A lone tryptophan, lying in a strand, marks the site on this target, the molybdopterin synthase sulfur carrier subunit from Actinomycetota. The binder is an antibody Fv. All structures and effects here come from computation, not experiment.

Target: MATLRLFASAREAAGCGSDTFPEKSVGALLDAAIGRYGTPFAEVLPTCRVWLNGEEADRETALQDSDEVAVLPPVSGGL

Starting binder: VH: QVQLVESGPGRVKPSQTLSLTCTVSGDSISSSGSRWNWIRQPAGKELEWIGRILSNGRANYNPSLKSRVTISVDRSKNEFSLTLNSVTAADTAVYFCGRIDYIEERGYWGQGTLVTVSS VL: AIQMTQSPSTLSASVGDRVTITCRASQDIYGILAWYQQKPGKAPKLLIYDADDLASGVPTRFSGSGSGTEFTLTISSLQPDDFASYYCQQELQSGTFGRGTKVEIK

The two are predicted to dock like this:
Amino acid sequence: MATLRLFASAREAAGCGSDTFPEKSVGALLDAAIGRYGTPFAEVLPTCRVWLNGEEADRETALQDSDEVAVLPPVSGGL
Amino acid sequence: QVQLVESGPGRVKPSQTLSLTCTVSGDSISSSGSRWNWIRQPAGKELEWIGRILSNGRANYNPSLKSRVTISVDRSKNEFSLTLNSVTAADTAVYFCGRIDYIEERGYWGQGTLVTVSS
Amino acid sequence: AIQMTQSPSTLSASVGDRVTITCRASQDIYGILAWYQQKPGKAPKLLIYDADDLASGVPTRFSGSGSGTEFTLTISSLQPDDFASYYCQQELQSGTFGRGTKVEIK
């Protein structure tokens, strides 16, 4: 299982700060998260950066068990 | 109950390699959401993060140590280890291994082991 | 590399005081910050993860706040057990610690 970590508005939209998913790519994991958390999360996600193990990743990036995906909303870093 | 125990030599000669093992008992090193860490603290000084590894072998290191450090995991033995090459007196410290688990919302550390670098 | 500026370096307080410790990151770390307590000769103990979430078993007098680059650890009413050193750590990239804050009896 890969771990999803959620911060700021993404955490608020999902109602949790961390979760696990069996999906094998970043994109598949994020799509599953939209299904699990619903519309509030789906609306926040497009504004977020997505990191894999401390480095920015795209949707095609493959996941291994115990990988860590972080969803990073724009926060005071812009303001 | 989860326990982490550091083991290895208490003394290493300058220019040689420091090697430590953290033995994990009471839970699996392959637990999702767990990050397996090494930190150190010279006597009377601040904590310094060395690096961490996931059970899948993906590691991140302190940039100041990255050229000399390797962390590895052995899932069959339920251990993870630290290798630090080309040591000097500046590497004398207490070394701690630790588990940070975001799913169970817990942090746990071993009691630490002193490593002295001297001739 | 992300630098953490922790202040104050030393703080004198009495039992019952409200204590505030701050950390500032050299760049946006979002909310990926932990707070640790360490007593002499002991391993560090995780207090707060993800800026404001209490670790299991930590008393509710401890709280964390902040996002982006500015973070605060608060002890609402200092207890005898709270005289210790406190460290912030960013966990976005690598794992840089602040230099620590020693909380001493006044």
């Amino acid at each position: 299982m890969a771990t999803l970590r959620l911060f700021a508005s993404a955490r608020e939209a999902a109602g949790c700060g961390s979760d696990t998913f069996p999906e094998k790519s970043v994109g598949a994991l994020l799509d599953a998260a939209i299904g699990r958390y619903g519309t509030p999360f789906a609306e926040v996600l497009p504004t977020c950066r997505v990191w894999l193990n401390g480095e920015e990743a795209d949707r095609e990036t493959a996941l291994q068990d115990s990988d860590e995906v972080a969803v990073l909303p724009p926060v005071s870093g812009g303001l | 109950q989860v326990q982490l125990v550091e083991s290895g030599p208490g003394r290493v000669k300058p220019s040689q390699t420091l090697s430590l093992t953290c033995t994990v008992s009471g839970d699996s090193i392959s637990s999702s959401g767990s990050r397996w860490n090494w930190i150190r603290q010279p006597a009377g000084k601040e904590l310094e993060w060395i690096g961490r590894i996931l059970s899948n072998g993906r590691a991140n290191y302190n940039p100041s140590l990255k050229s000399r450090v390797t962390i590895s995991v052995d899932r069959s033995k339920n251990e993870f280890s630290l290798t630090l090459n080309s040591v000097t007196a500046a590497d004398t410290a207490v070394y701690f291994c630790g588990r940070i688990d975001y799913i169970e919302e817990r942090g746990y550390w071993g009691q630490g082991t002193l490593v002295t670098v001297s001739s | 590399a992300i630098q953490m500026t922790q202040s104050p370096s030393t703080l004198s307080a009495s039992v019952g005081d409200r204590v505030t410790i701050t950390c500032r990151a050299s760049q946006d770390i979002y909310g990926i910050l932990a707070w640790y307590q360490q007593k002499p000769g002991k391993a560090p103990k995780l207090l707060i993860y993800d800026a404001d979430d209490l670790a299991s078993g930590v008393p509710t007098r401890f709280s964390g706040s902040g996002s982006g680059t500015e973070f605060t650890l608060t002890i609402s009413s200092l207890q005898p057990d709270d005289f210790a050193s406190y460290y912030c750590q960013q966990e976005l990239q690598s794992g840089t610690f602040g230099r620590g804050t020693k909380v001493e009896i006044k």

Numbering runs sequentially along each chain. Binder residues are marked heavy or light, and each round is compared with the baseline, the best design so far.

For the heavy p.Ser55Asn, heavy p.Ile103Tyr and light p.Asp28Arg variant, predicted binding strength shrinks sharply. In the baseline, heavy Ser55 hydrogen-bonds to target Ser66, heavy Ile103 rests on target Ser18, Asp19 and Thr20, and light Asp28 grazes target Val75. The larger replacements may crowd these spots, but the variant cannot be placed reliably.

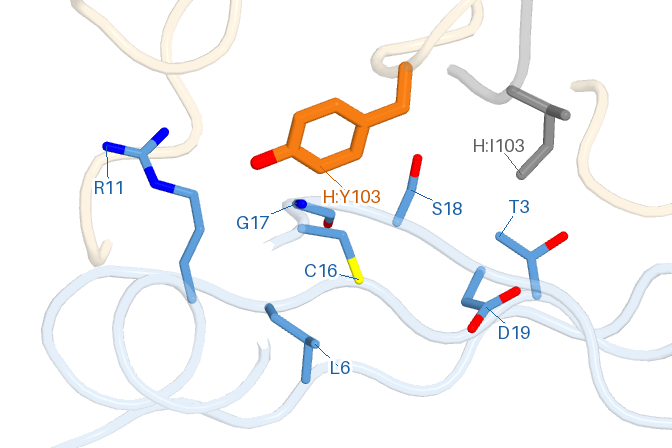
Heavy p.Ile103Tyr overlaid on the baseline pose near target Ser18 and Asp19, with the old side chain gray, the new orange and the target blue. Here and below, any dashes link polar atoms that lie close in one sampled model; only those that persist from model to model count as bonds in the text.

Consider heavy p.Ile103Val, heavy p.Glu104Asp and light p.Leu92Phe, which together worsen predicted binding. Valine shortens the side chain lying on the target strand, phenylalanine enlarges the one against target Trp51, and heavy Glu104 has no steady contact to lose. The new pose is uncertain, leaving the cause open.

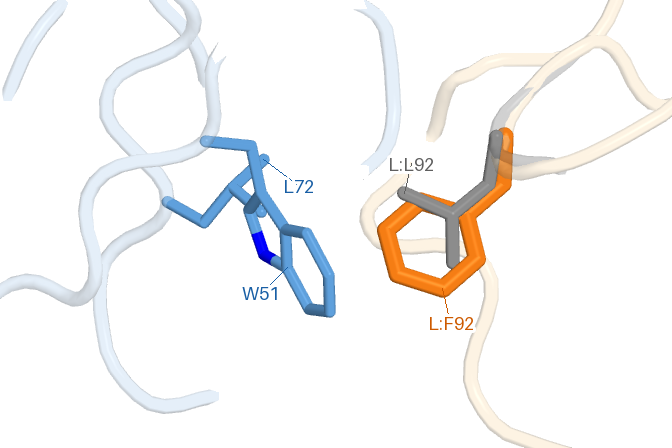
Light p.Leu92Phe beside target Trp51 and Leu72.

With light p.Asp53Leu and light p.Glu91Asp, the binder far outperforms the baseline in the model, and both carry forward. In CDR-L2, light Leu53 trades a salt bridge with target Arg11 for packing against it. Arginine's hydrocarbon stem may suit leucine, especially since light Asp52 already pairs with the charge. Neither residue at light 91 makes steady contact here, though that change may contribute.

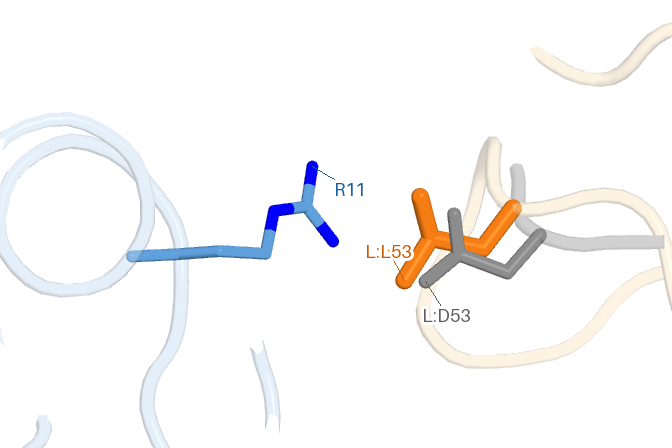
Light p.Asp53Leu beside target Arg11.

Assuming the binder acquires heavy p.Ser32Glu, light p.Asp50Asn and light p.Leu53Ala, the complex is expected to be much less stable. Heavy Glu32 touches target Met1 without serine's hydrogen bond to its backbone. Neutral light Asn50 loses the salt bridge to target Arg5 and the packing on target Phe7, while light Ala53 falls short of target Arg11. Any of these losses could matter.

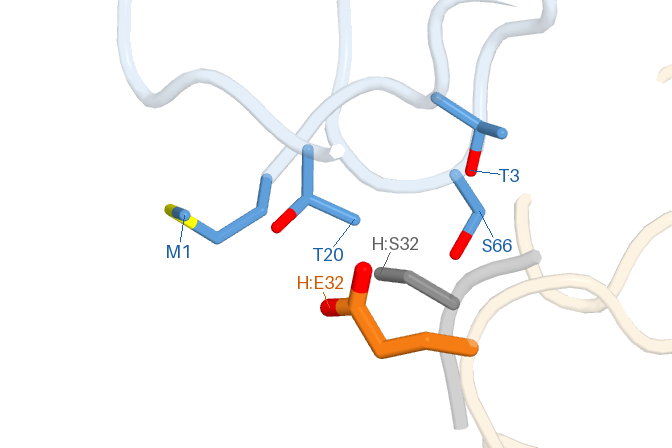
Heavy p.Ser32Glu near target Met1 and Thr3.

For the heavy p.Asn56Gly, light p.Asp50Gly and light p.Leu92Phe variant, modelled binding weakens greatly. No dependable pose emerges, but the glycines remove the amide that hydrogen-bonds to target Asp67 and the Asp65 backbone, and the acid that pairs with target Arg5.

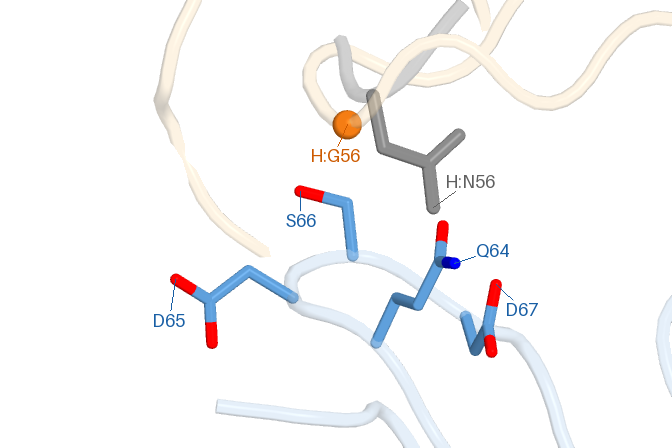
Heavy p.Asn56Gly beside target Asp65, Ser66 and Asp67.

Consider heavy p.Ile103Tyr, light p.Asp28Ile and light p.Asp50Phe, which leave predicted binding far worse. Light Asp28 rests on target Val75 in the baseline, so isoleucine seems plausible there, but light Phe50 cannot balance the charge of target Arg5. The variant's placement is too doubtful to assign a cause.

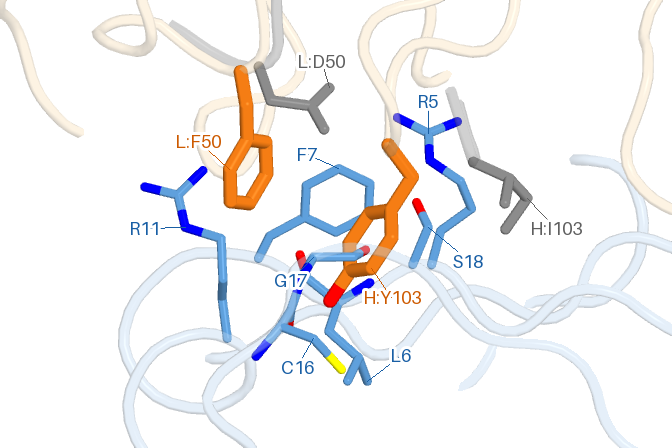
Heavy p.Ile103Tyr and light p.Asp50Phe overlaid on the baseline pose near target Arg5, Phe7 and Ser18.

With heavy p.Ser55Leu, p.Arg58Asp and p.Tyr102Leu, the binder falls far below the baseline in predicted strength. Heavy Leu55 cannot hydrogen-bond to target Ser66. Heavy Asp58 gains a hydrogen bond to target Asn53 but gives up the salt bridge to target Asp67. Heavy Leu102 still leans on target Arg5, so the CDR-H2 changes are likelier causes.

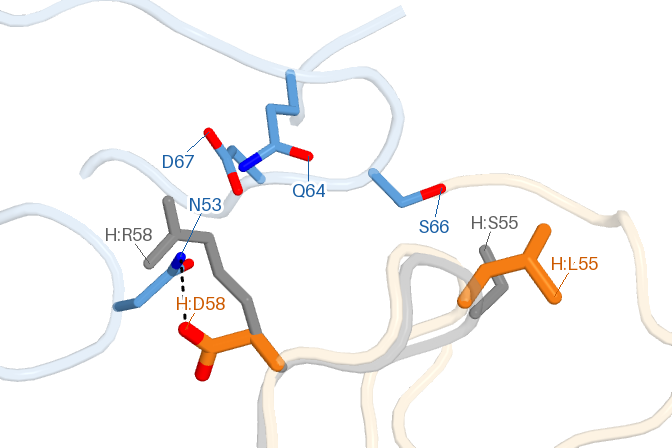
Heavy p.Arg58Asp and p.Ser55Leu near target Asn53, Ser66 and Asp67.

Assuming the binder acquires light p.Ile32Met, p.Tyr49Phe and p.Leu92Phe, the complex is predicted to be more stable, and all are kept. Light Met32 and Phe92 meet target Phe7 and Trp51 respectively, as their predecessors do, and framework position 49 stays clear of the target. Flexible methionine or the new ring may fit these aromatics better, though the contacts alone do not explain the gain.

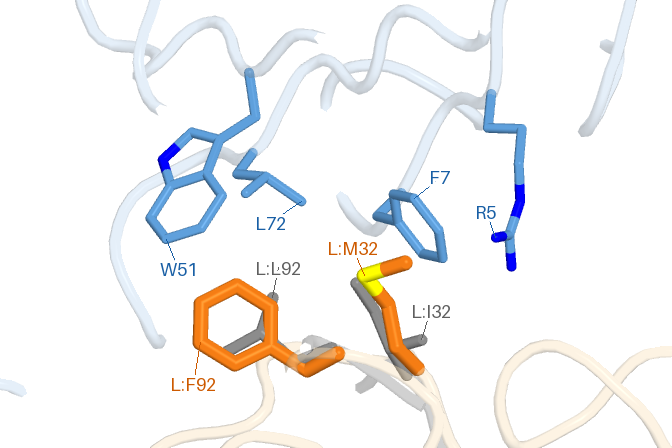
Light p.Ile32Met and p.Leu92Phe near target Phe7 and Trp51.

For the heavy p.Asn56Arg, light p.Asp50Met and light p.Leu53Gln variant, computed binding strength drops steeply, with no trustworthy pose. Arginine may be too long for asparagine's hydrogen bonds, methionine offers target Arg5 no countercharge, and glutamine makes the partner of target Arg11 more polar.

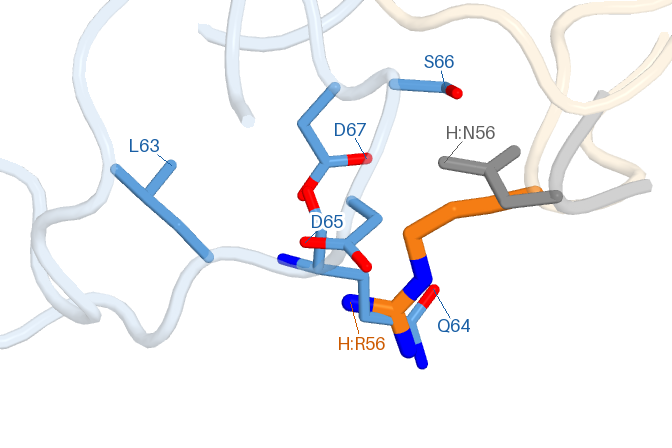
Heavy p.Asn56Arg overlaid on the baseline pose near target Asp65 and Asp67.

Consider heavy p.Arg58Tyr, heavy p.Tyr102Leu and light p.Tyr30Trp, which leave predicted binding about the same and are not kept. Heavy Tyr58 swaps the target Asp67 salt bridge for hydrogen bonds to target Glu55 and the Asn53 backbone, and heavy Leu102 keeps touching target Arg5. Light Trp30 extends beyond target Leu72 to Val75 and the Pro73 backbone. Gains and losses may cancel.

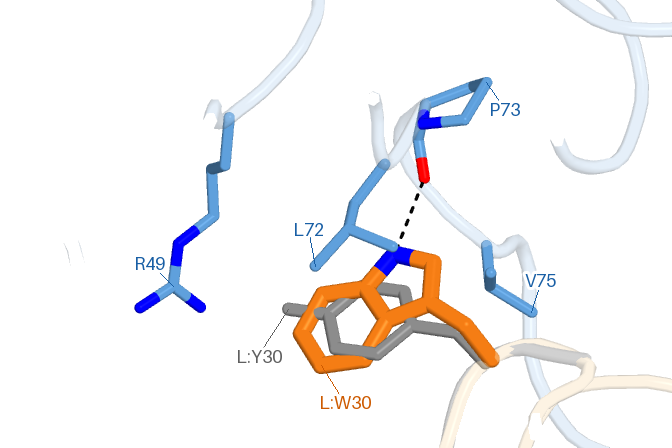
Light p.Tyr30Trp near target Leu72, Pro73 and Val75.

With heavy p.Arg52Leu, light p.Gly31Tyr and light p.Phe92Gly, the binder outperforms the baseline in the model and replaces it. Where glycine only brushes target Phe7, light Tyr31 of CDR-L1 packs against target Phe7, Ala8, Pro73 and Val75 and hydrogen-bonds to the backbone of target Pro73 and Pro74. This plausibly outweighs light Gly92 releasing target Trp51. Heavy Leu52 makes no steady contact, but nearby heavy Leu54 now meets target Ser66 and Glu68.

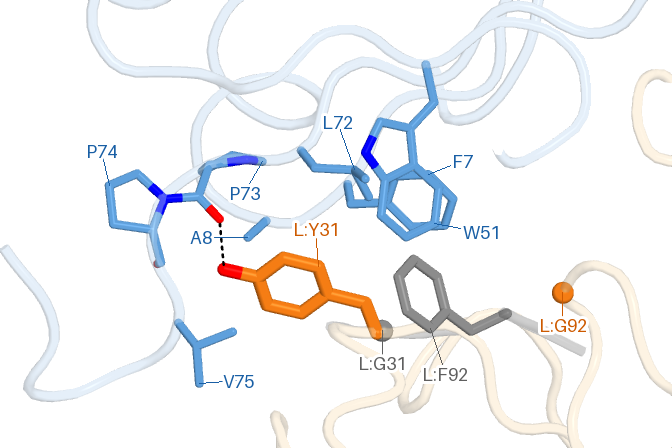
Light p.Gly31Tyr and p.Phe92Gly near target Phe7, Trp51 and Pro73.

Assuming the binder acquires heavy p.Tyr102Asp and light p.Leu53Ile, the modelled complex is far less stable. Heavy Asp102 gains a salt bridge to target Arg5 but sits close to target Glu68, which may repel it. Light Ile53 still touches target Arg11, while heavy Leu54 loses its packing and heavy Ile103 leaves target Thr20.

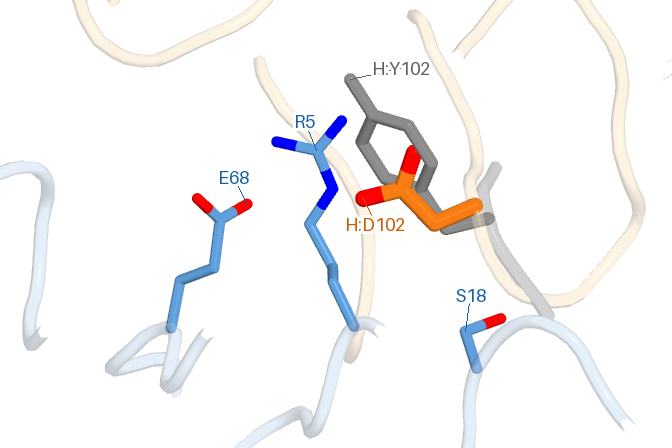
Heavy p.Tyr102Asp near target Arg5 and Glu68.

For the heavy p.Arg58Tyr, light p.Asp50Glu and light p.Gln93Thr variant, predicted affinity falls markedly. Heavy Tyr58 adds a hydrogen bond to the target Asn53 backbone, and light Glu50 pairs with target Arg11 as well as Arg5. Shorter light Thr93 keeps target Gly54 but loses Asn53. These contacts do not readily account for so large a drop.

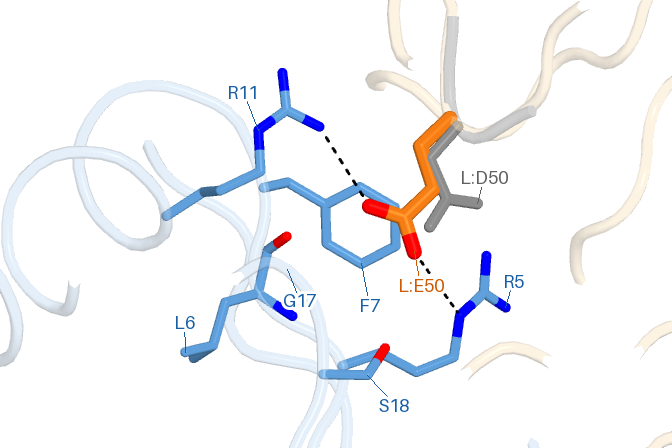
Light p.Asp50Glu near target Arg5, Phe7 and Arg11.

Consider heavy p.Ser32Leu, p.Arg58His and p.Ile103Tyr, which greatly worsen expected binding. Heavy Leu32 replaces the hydrogen bond to target Met1 with packing, heavy His58 stays on target Asn53, and heavy Tyr103 loses target Ser18. Light Asp91 also loses a backbone hydrogen bond to target Arg5, suggesting that the added bulk shifts the fit.

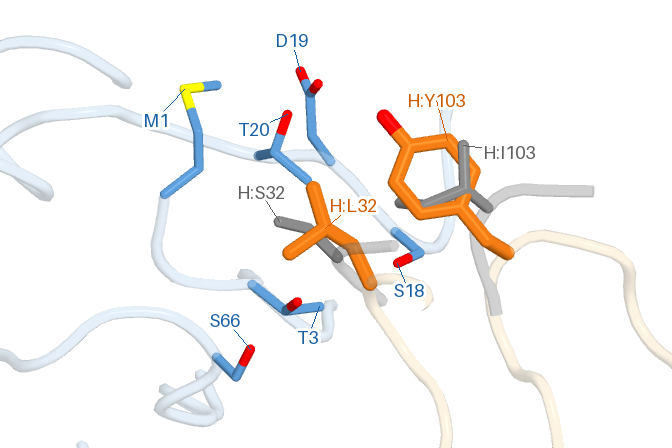
Heavy p.Ile103Tyr and p.Ser32Leu near target Met1, Ser18 and Thr20.

With heavy p.Ser32Trp, heavy p.Arg58Lys and light p.Tyr30Lys, the binder is predicted to badly underperform the baseline, and its pose is unresolved. Lysine keeps the charge at heavy 58, but tryptophan may crowd target Met1. Light Lys30 removes a ring lying against target Arg49, Trp51, Leu72 and Val75, and could repel that arginine.

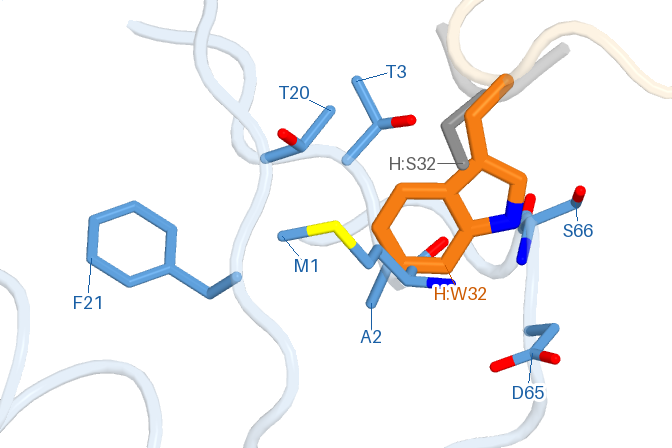
Heavy p.Ser32Trp overlaid on the baseline pose near target Met1 and Thr3.

The best design comes from round 11 and is predicted, with a confident interface, to bind far better than the start. It carries heavy p.Arg52Leu and light p.Gly31Tyr, p.Ile32Met, p.Tyr49Phe, p.Asp53Leu, p.Glu91Asp and p.Leu92Gly.

Final binder: VH: QVQLVESGPGRVKPSQTLSLTCTVSGDSISSSGSRWNWIRQPAGKELEWIGLILSNGRANYNPSLKSRVTISVDRSKNEFSLTLNSVTAADTAVYFCGRIDYIEERGYWGQGTLVTVSS VL: AIQMTQSPSTLSASVGDRVTITCRASQDIYYMLAWYQQKPGKAPKLLIFDADLLASGVPTRFSGSGSGTEFTLTISSLQPDDFASYYCQQDGQSGTFGRGTKVEIK

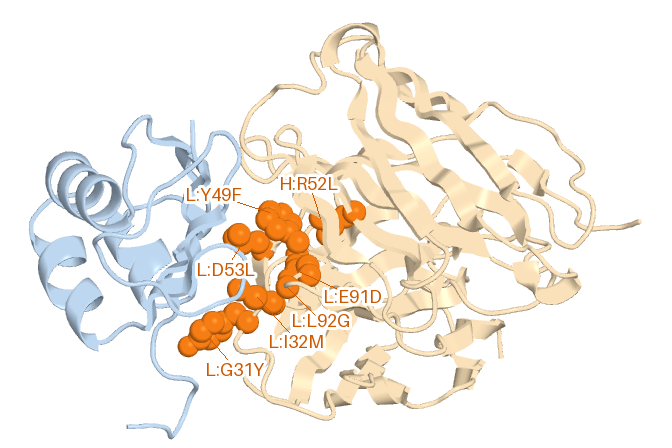
The final complex, with the target pale blue, the binder pale orange and side chains that differ from the start as orange spheres.

No change is tested alone, so the preferences are inferred. The predictions favor light Tyr30, Tyr31 and Met32 covering the hydrophobic patch of target Phe7, Trp51, Leu72 and Val75. They favor short acids, light Asp50 and Asp91, at target Arg5, and an acid plus a leucine, light Asp52 and Leu53, at target Arg11. Small polar heavy Ser32, Ser55 and Asn56 supply hydrogen bonds, heavy Arg35 pairs with target Glu68, and heavy Ile103 lies along the target strand.

They argue against replacing light Asp50, adding bulk at heavy 32 or 103, and placing an acid at heavy 102. Extra salt bridges alone do not ensure stronger predicted binding.